# Designing a nanobody against a DUF3791 domain-containing protein

The target is a DUF3791 domain-containing protein from Bacteroidales.

Target sequence: MSLRISSDEELKTIFVSSCIETVANHLECSASDVYLRMQRVGFIEGYIWKYYDTLHTQSREYVLDDVLEALNNWEKVKITNNKDT

Starting nanobody, numbered sequentially along the chain: EVQLLESGGGLVQAGDSLRLSCAASGRSISRLSVGWFRQAPGKEREFVAAISLDGDETYYADSVKGRFTISRDNAKNTVYLQMNSLKPEDTAIYYCAAVVPPPLDGLPSEEFYNYWGQGTQVTVSS

Predicted structure:
Amino acid sequence: MSLRISSDEELKTIFVSSCIETVANHLECSASDVYLRMQRVGFIEGYIWKYYDTLHTQSREYVLDDVLEALNNWEKVKITNNKDT
Amino acid sequence: EVQLLESGGGLVQAGDSLRLSCAASGRSISRLSVGWFRQAPGKEREFVAAISLDGDETYYADSVKGRFTISRDNAKNTVYLQMNSLKPEDTAIYYCAAVVPPPLDGLPSEEFYNYWGQGTQVTVSS
């Protein structure tokens, strides 16, 4: 078995999984529930992946607070945009 | 906690320029999207301009496009609104607002901003 250096995409995938687990542990719910909540609003690619470079350098506590606040904002916008005017 | 303080308002004549400042404390603006809103007497508060946290994306209301410029200075933790060619219709209280970035199509909608300043008055006489 040979070792390979992880690509940027692999590192971002690991970070996304870490964010999901950190949020799930904080909210005391399953990781799959958090994943589905994020997927519904496009949060994984639109926020976590997009801002990986600045997020992964922050403390775990900072990332948790940032991600939770951002996810709530994403849900507000996506839910509001489903309303007819 | 984020606290925002607007400054730079005042009385000016039509055609003049004015620069508003929004100084943030409690959190770095490098992690925030920032917007300017305004409320004229007897009217609802309306969107003026917004800038994304990375500074690459700016949004302007049609009524100010080409005259107003939003910018950020992360070292001073401050966002600016440069207002040129001011008109009496620009008379309003101007509010700075901030949020951990929503999707970009949410930036013009005031309901998604979590942190608000107290406002600064801009009065443009003819």

All structures and changes in binding described here are computed predictions rather than measurements.

## CDR3 and the target surface around V77

Trial 1 changes D to Q at position 105, in the binder's CDR3, and is predicted to leave binding about the same. The starting design cannot be placed reliably on the target, and the neutral glutamine only grazes target V77. The starting design remains the baseline.

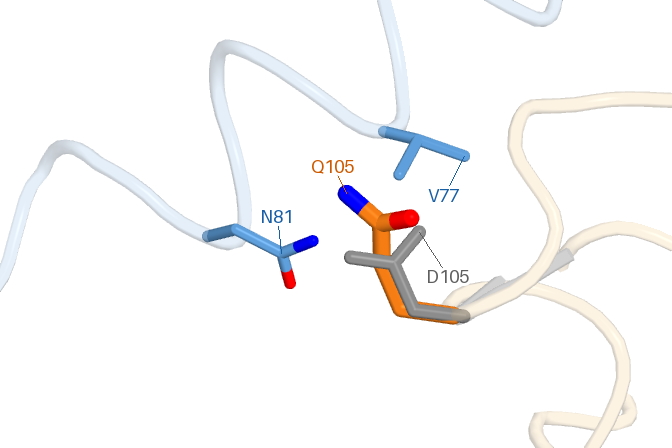
D to Q at position 105 with target V77 and N81; close-ups show the old side chain in gray, the new one in orange and target residues in blue. Throughout, dashed lines are the polar contacts of just the one model drawn; the discussion ignores those that don't recur across predictions.

Trial 2 changes G to L at position 106, also in CDR3. Affinity is expected to stay much as it was. Leucine adds hydrophobic bulk, but the model still finds no dependable binding position, so the baseline stands.

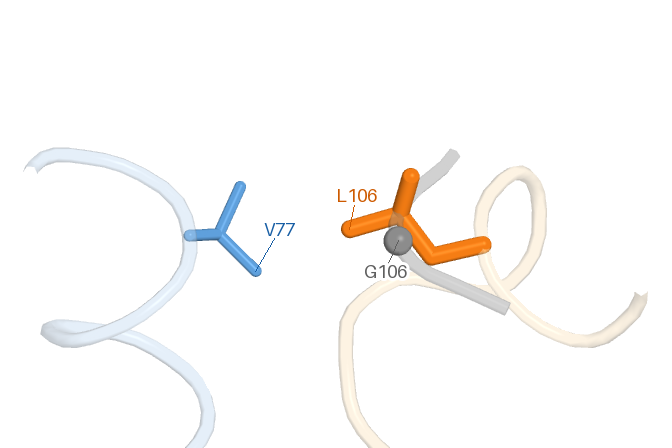
G to L at position 106, with target V77.

Trial 3, E to R at position 111 in CDR3, is predicted to improve binding. The binder can now be placed, with R111 lightly brushing target T80. So faint a contact explains little, though a positive side chain may suit a region that includes target D84 better than a negative one. R111 enters the baseline.

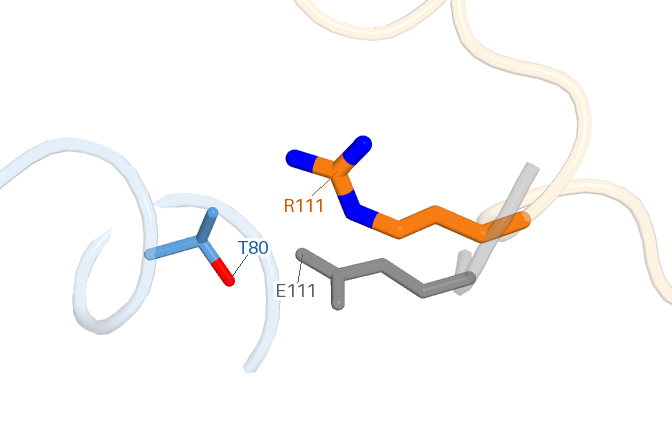
E to R at position 111, with target T80.

In trial 4, S to R at position 109 in CDR3 is computed to be strongly unfavorable. The serine has no lasting contact with the target, yet with arginine the binder's placement becomes uncertain again. The contacts offer no reason, and S109 stays.

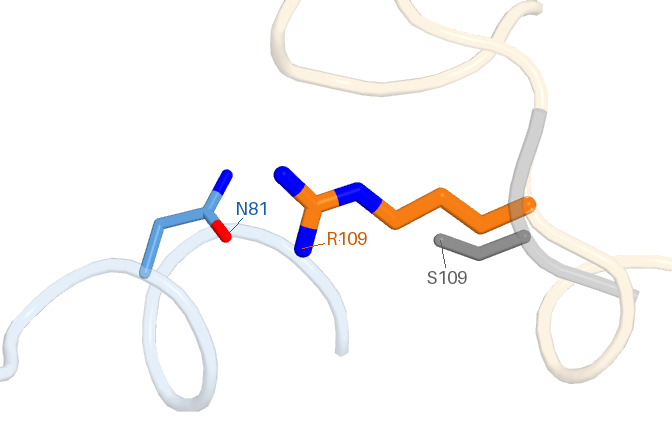
S to R at position 109, with the variant overlaid on the baseline's pose and target N81 drawn.

## CDR1 and the middle of CDR3

Trial 5 combines S to Q at position 30, in CDR1, with G to A at position 106. The pair is expected to enhance affinity greatly. Neither serine nor glutamine at 30 holds a contact. At 106, where glycine made no stable contact, alanine rests against target V77, a natural match of small hydrophobic groups.

Elsewhere, the backbone of binder R111 gains a hydrogen bond to target K76 and binder N114 gains one to target N73, while binder D54 loses its packing against target Y51. Alanine may steady the loop, but neither replacement is tested alone, so the credit is shared. Both are carried forward.

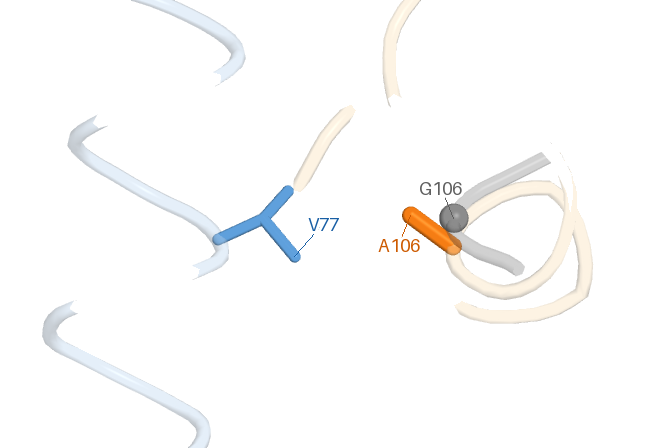
G to A at position 106, with target V77.

Trial 6 changes P to G at position 102 in CDR3 and is predicted to impair binding severely. The proline only skims target N73, W74 and V77, but with glycine the model loses a reliable placement. Proline restricts the backbone and glycine frees it, so P102 probably matters by shaping the loop. It is retained.

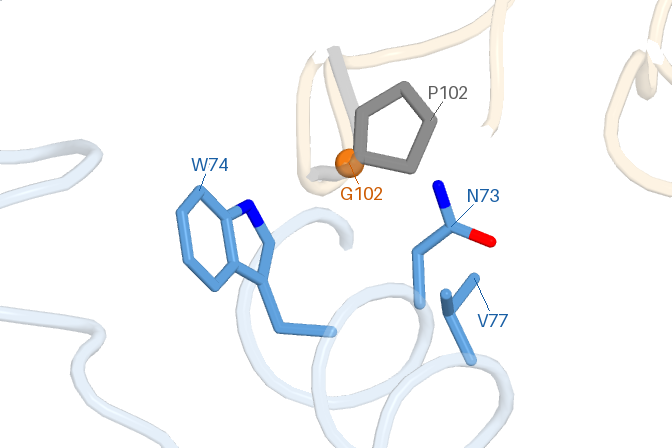
P to G at position 102, with target N73, W74 and V77.

## CDR2 at Y51 and CDR3 at N73

Trial 7, L to K at position 53 in CDR2, is computed to be roughly neutral. Like leucine, lysine lies against target Y51, and it adds a hydrogen bond to target T54. Meanwhile binder R31 loses its hydrogen bonds to target Y47 and T54. Gains and losses may cancel, and L53 stays.

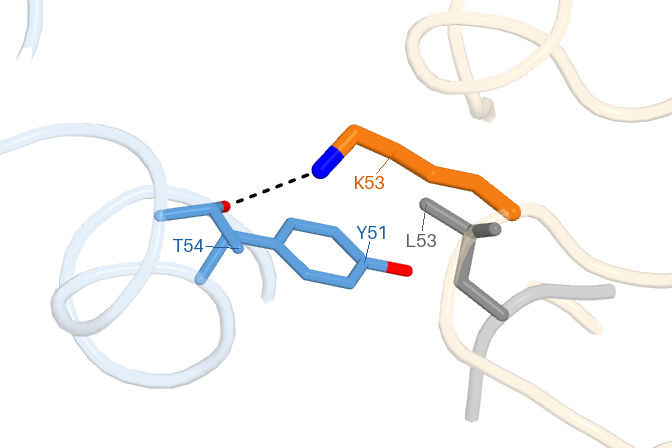
L to K at position 53, with target Y51 and T54.

Trial 8 changes N to L at position 114 in CDR3. A large reduction in affinity is expected. Leucine leans against target E69 but cannot reproduce the asparagine's hydrogen bond to target N73, and the backbone of binder V100 loses its own bond to N73 as well. A nonpolar contact with a glutamate seems poor compensation, and N114 is kept.

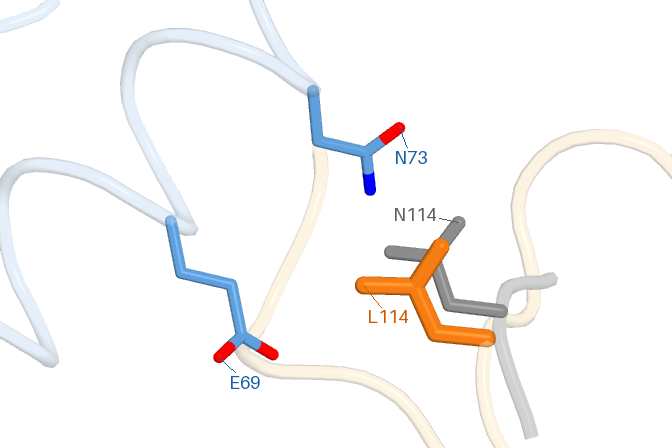
N to L at position 114, with target E69 and N73.

With trial 9, E replaces L at position 53, and predicted binding hardly changes. Glutamate keeps the packing against target Y51 and also hydrogen-bonds to it, while binder R31 trades its hydrogen bond to target T54 for packing. Since either charge is tolerated at 53, contact with the tyrosine appears to matter more than charge. The baseline is unchanged.

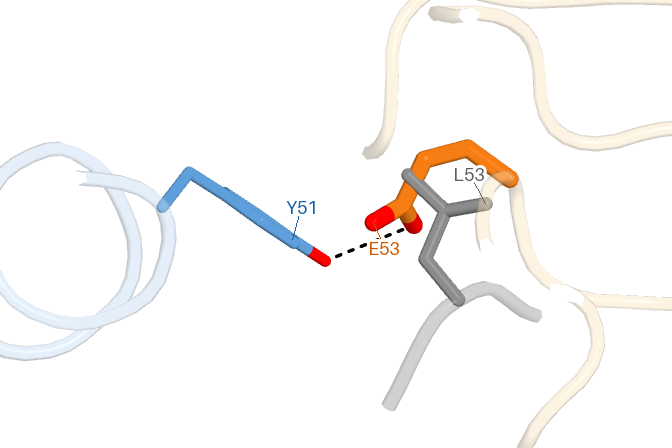
L to E at position 53, with target Y51.

Trial 10, D to L at position 54 in CDR2, is computed to be favorable. Aspartate makes only glancing contact with target K50 and Y51, whereas leucine settles against Y51. A hydrophobic side chain plausibly suits the aromatic ring better than a carboxylate, which prefers water. The gain comes even though binder R31 loses its hydrogen bonds to target Y47 and T54. L54 joins the baseline.

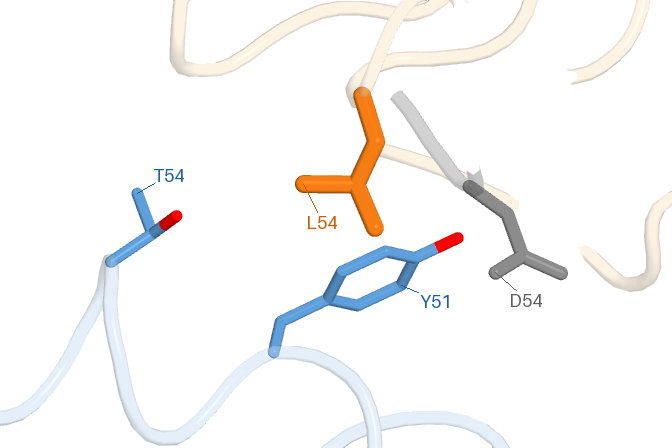
D to L at position 54, with the earlier binder overlaid on the new pose and target Y51 and T54 drawn.

## Charged residues along the target's helices

Trial 11 repeats S to R at position 109, now on the updated baseline, and is expected to leave affinity about the same. Where serine holds no contact, arginine hydrogen-bonds to target N81 and forms a salt bridge with target D84. Binder R31 also regains its bonds to target Y47 and T54. Exposed polar contacts compete with water, which may limit their value. The contrast with trial 4 shows that a replacement's effect can depend on the surrounding sequence. S109 stays.

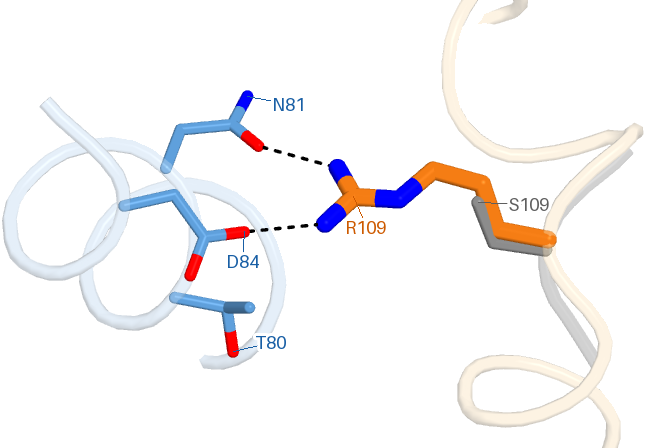
S to R at position 109, with target T80, N81 and D84.

Trial 12, N to D at position 114, is predicted to impair binding. Aspartate gives up the hydrogen bond to target N73 and gains a salt bridge with target K76, but it also sits near the like-charged target E69. Binder R31 again recovers its two hydrogen bonds, without rescuing the design. Both replacements at 114 lose the bond to N73, which suggests that it is important; here repulsion may add to the cost. N114 remains.

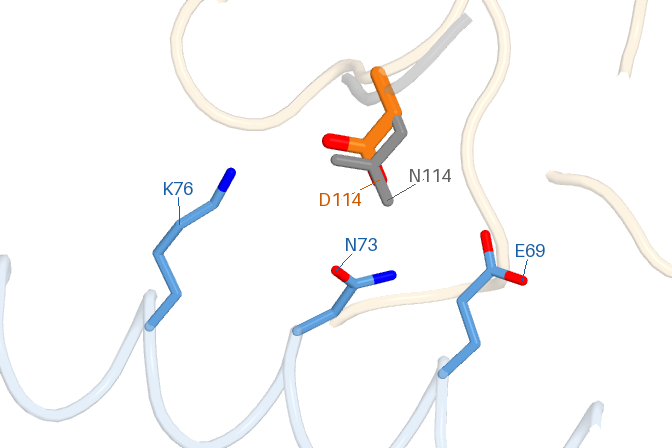
N to D at position 114, with target E69, N73 and K76.

Trial 13 pairs R to V at position 31, in CDR1, with V to H at position 100, in CDR3. Together they are computed to be highly unfavorable. In the baseline, R31 lies against target Y62 and forms a salt bridge with target D66. V100 fits against target D66, E69 and A70, with its backbone bonded to N73.

The variant has no trustworthy placement. Valine cannot make the salt bridge, and histidine may be too large for the space at 100, but their effects cannot be separated. Neither is kept.

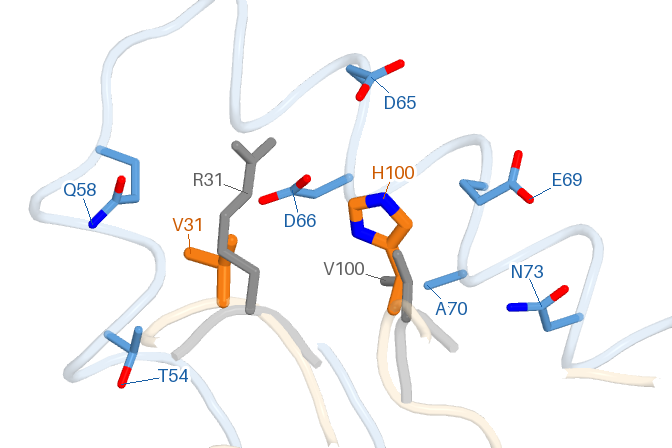
R to V at position 31 and V to H at position 100, with target T54, Q58, D65, D66, E69, A70 and N73.

## Binder position 112 and the K76 to T80 surface

Trial 14 combines L to F at position 53 with F to Y at position 112, in CDR3, and is expected to reduce affinity sharply. F53 still meets target Y51, and Y112 still covers target K76, V77 and T80. The visible loss is elsewhere: binder P101 no longer packs against Y51. The larger F53 might displace it, or the added hydroxyl at 112 might shift CDR3, but the contacts do not settle this. The baseline stands.

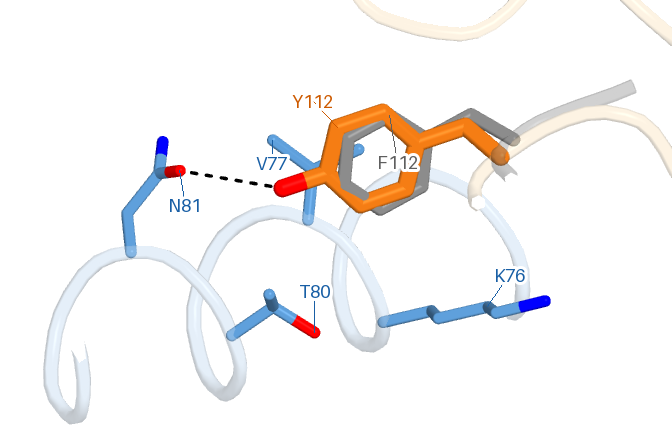
F to Y at position 112, with target K76, V77, T80 and N81.

Trial 15 joins P to S at position 102 with F to Y at position 112. Binding is predicted to be greatly impaired. With the lightly contacting proline and the well-packed phenylalanine both replaced, the binder's position becomes uncertain. This agrees with the loop-shaping role inferred for P102, although Y112 could also contribute. Neither is carried forward.

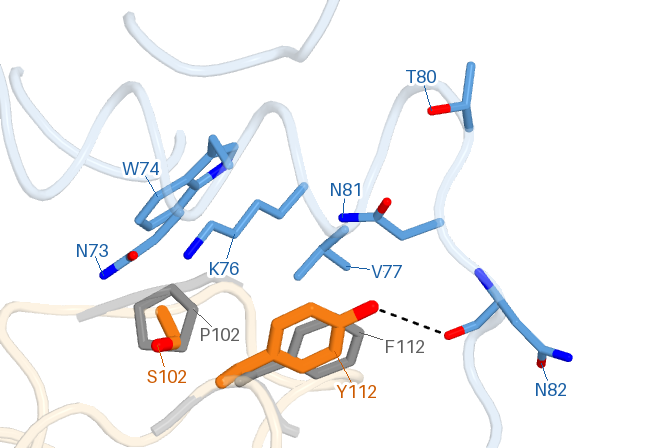
P to S at position 102 and F to Y at position 112, with target N73, W74, K76, V77, T80, N81 and N82.

Trial 16, F to I at position 112, is computed to be unfavorable. Isoleucine contacts target N73, K76 and V77 but does not reach T80 as phenylalanine does. Neighboring binder R111 also loses its packing against T80 and its salt bridge with target D84. Hydrophobicity alone seems insufficient: the ring's reach and shape may support both residues. F112 stays.

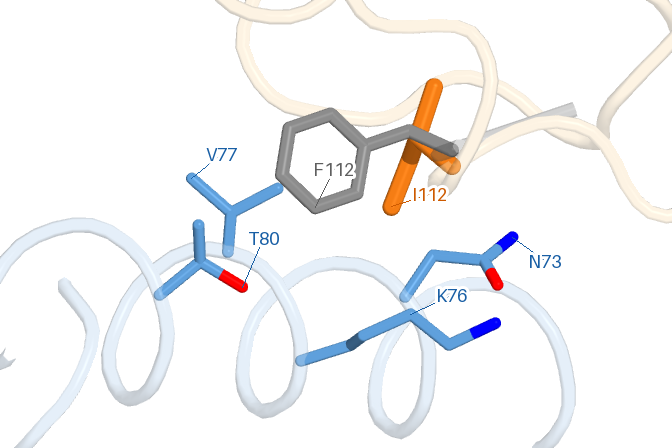
F to I at position 112, with target N73, K76, V77 and T80.

## The complete interface

The best design is the baseline from trial 10, carrying Q30, L54, A106 and R111. It has a confidently modelled interface and is predicted to bind far better than the starting nanobody.

Final sequence: EVQLLESGGGLVQAGDSLRLSCAASGRSIQRLSVGWFRQAPGKEREFVAAISLLGDETYYADSVKGRFTISRDNAKNTVYLQMNSLKPEDTAIYYCAAVVPPPLDALPSERFYNYWGQGTQVTVSS

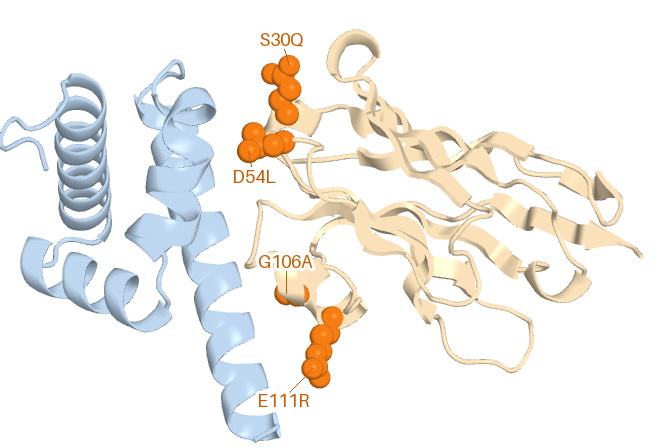
The whole final complex, with the target in pale blue, the binder in pale orange and side chains that differ from the start as orange spheres.

The predictions favor a binder whose CDR3 lays nonpolar side chains along the target's helices. Binder V100 meets target D66, E69 and A70; P101 meets Y47 and Y51; and P103 meets W74 and V77. A small A106 and an aromatic F112 also cover target V77, with F112 extending to K76 and T80, while P102 probably holds the loop's shape. In CDR2, leucine is favored over aspartate at 54, against target Y51, whereas 53 accepts leucine, lysine or glutamate.

The favored polar contacts include a neutral amide at binder 114 bonded to target N73, and backbone bonds from binder V100, P101 and R111 to target N73, W74 and K76, respectively. Binder R27, R31 and R111 pair with the acidic target residues E69, D66 and D84, and binder Y115 also bonds to E69.

The predictions argue against glycine at 102, leucine or aspartate at 114, and isoleucine at 112, and arginine at 109 brings no benefit. V31 with H100, and Y112 with either F53 or S102, are disfavored as pairs, with their individual effects unresolved.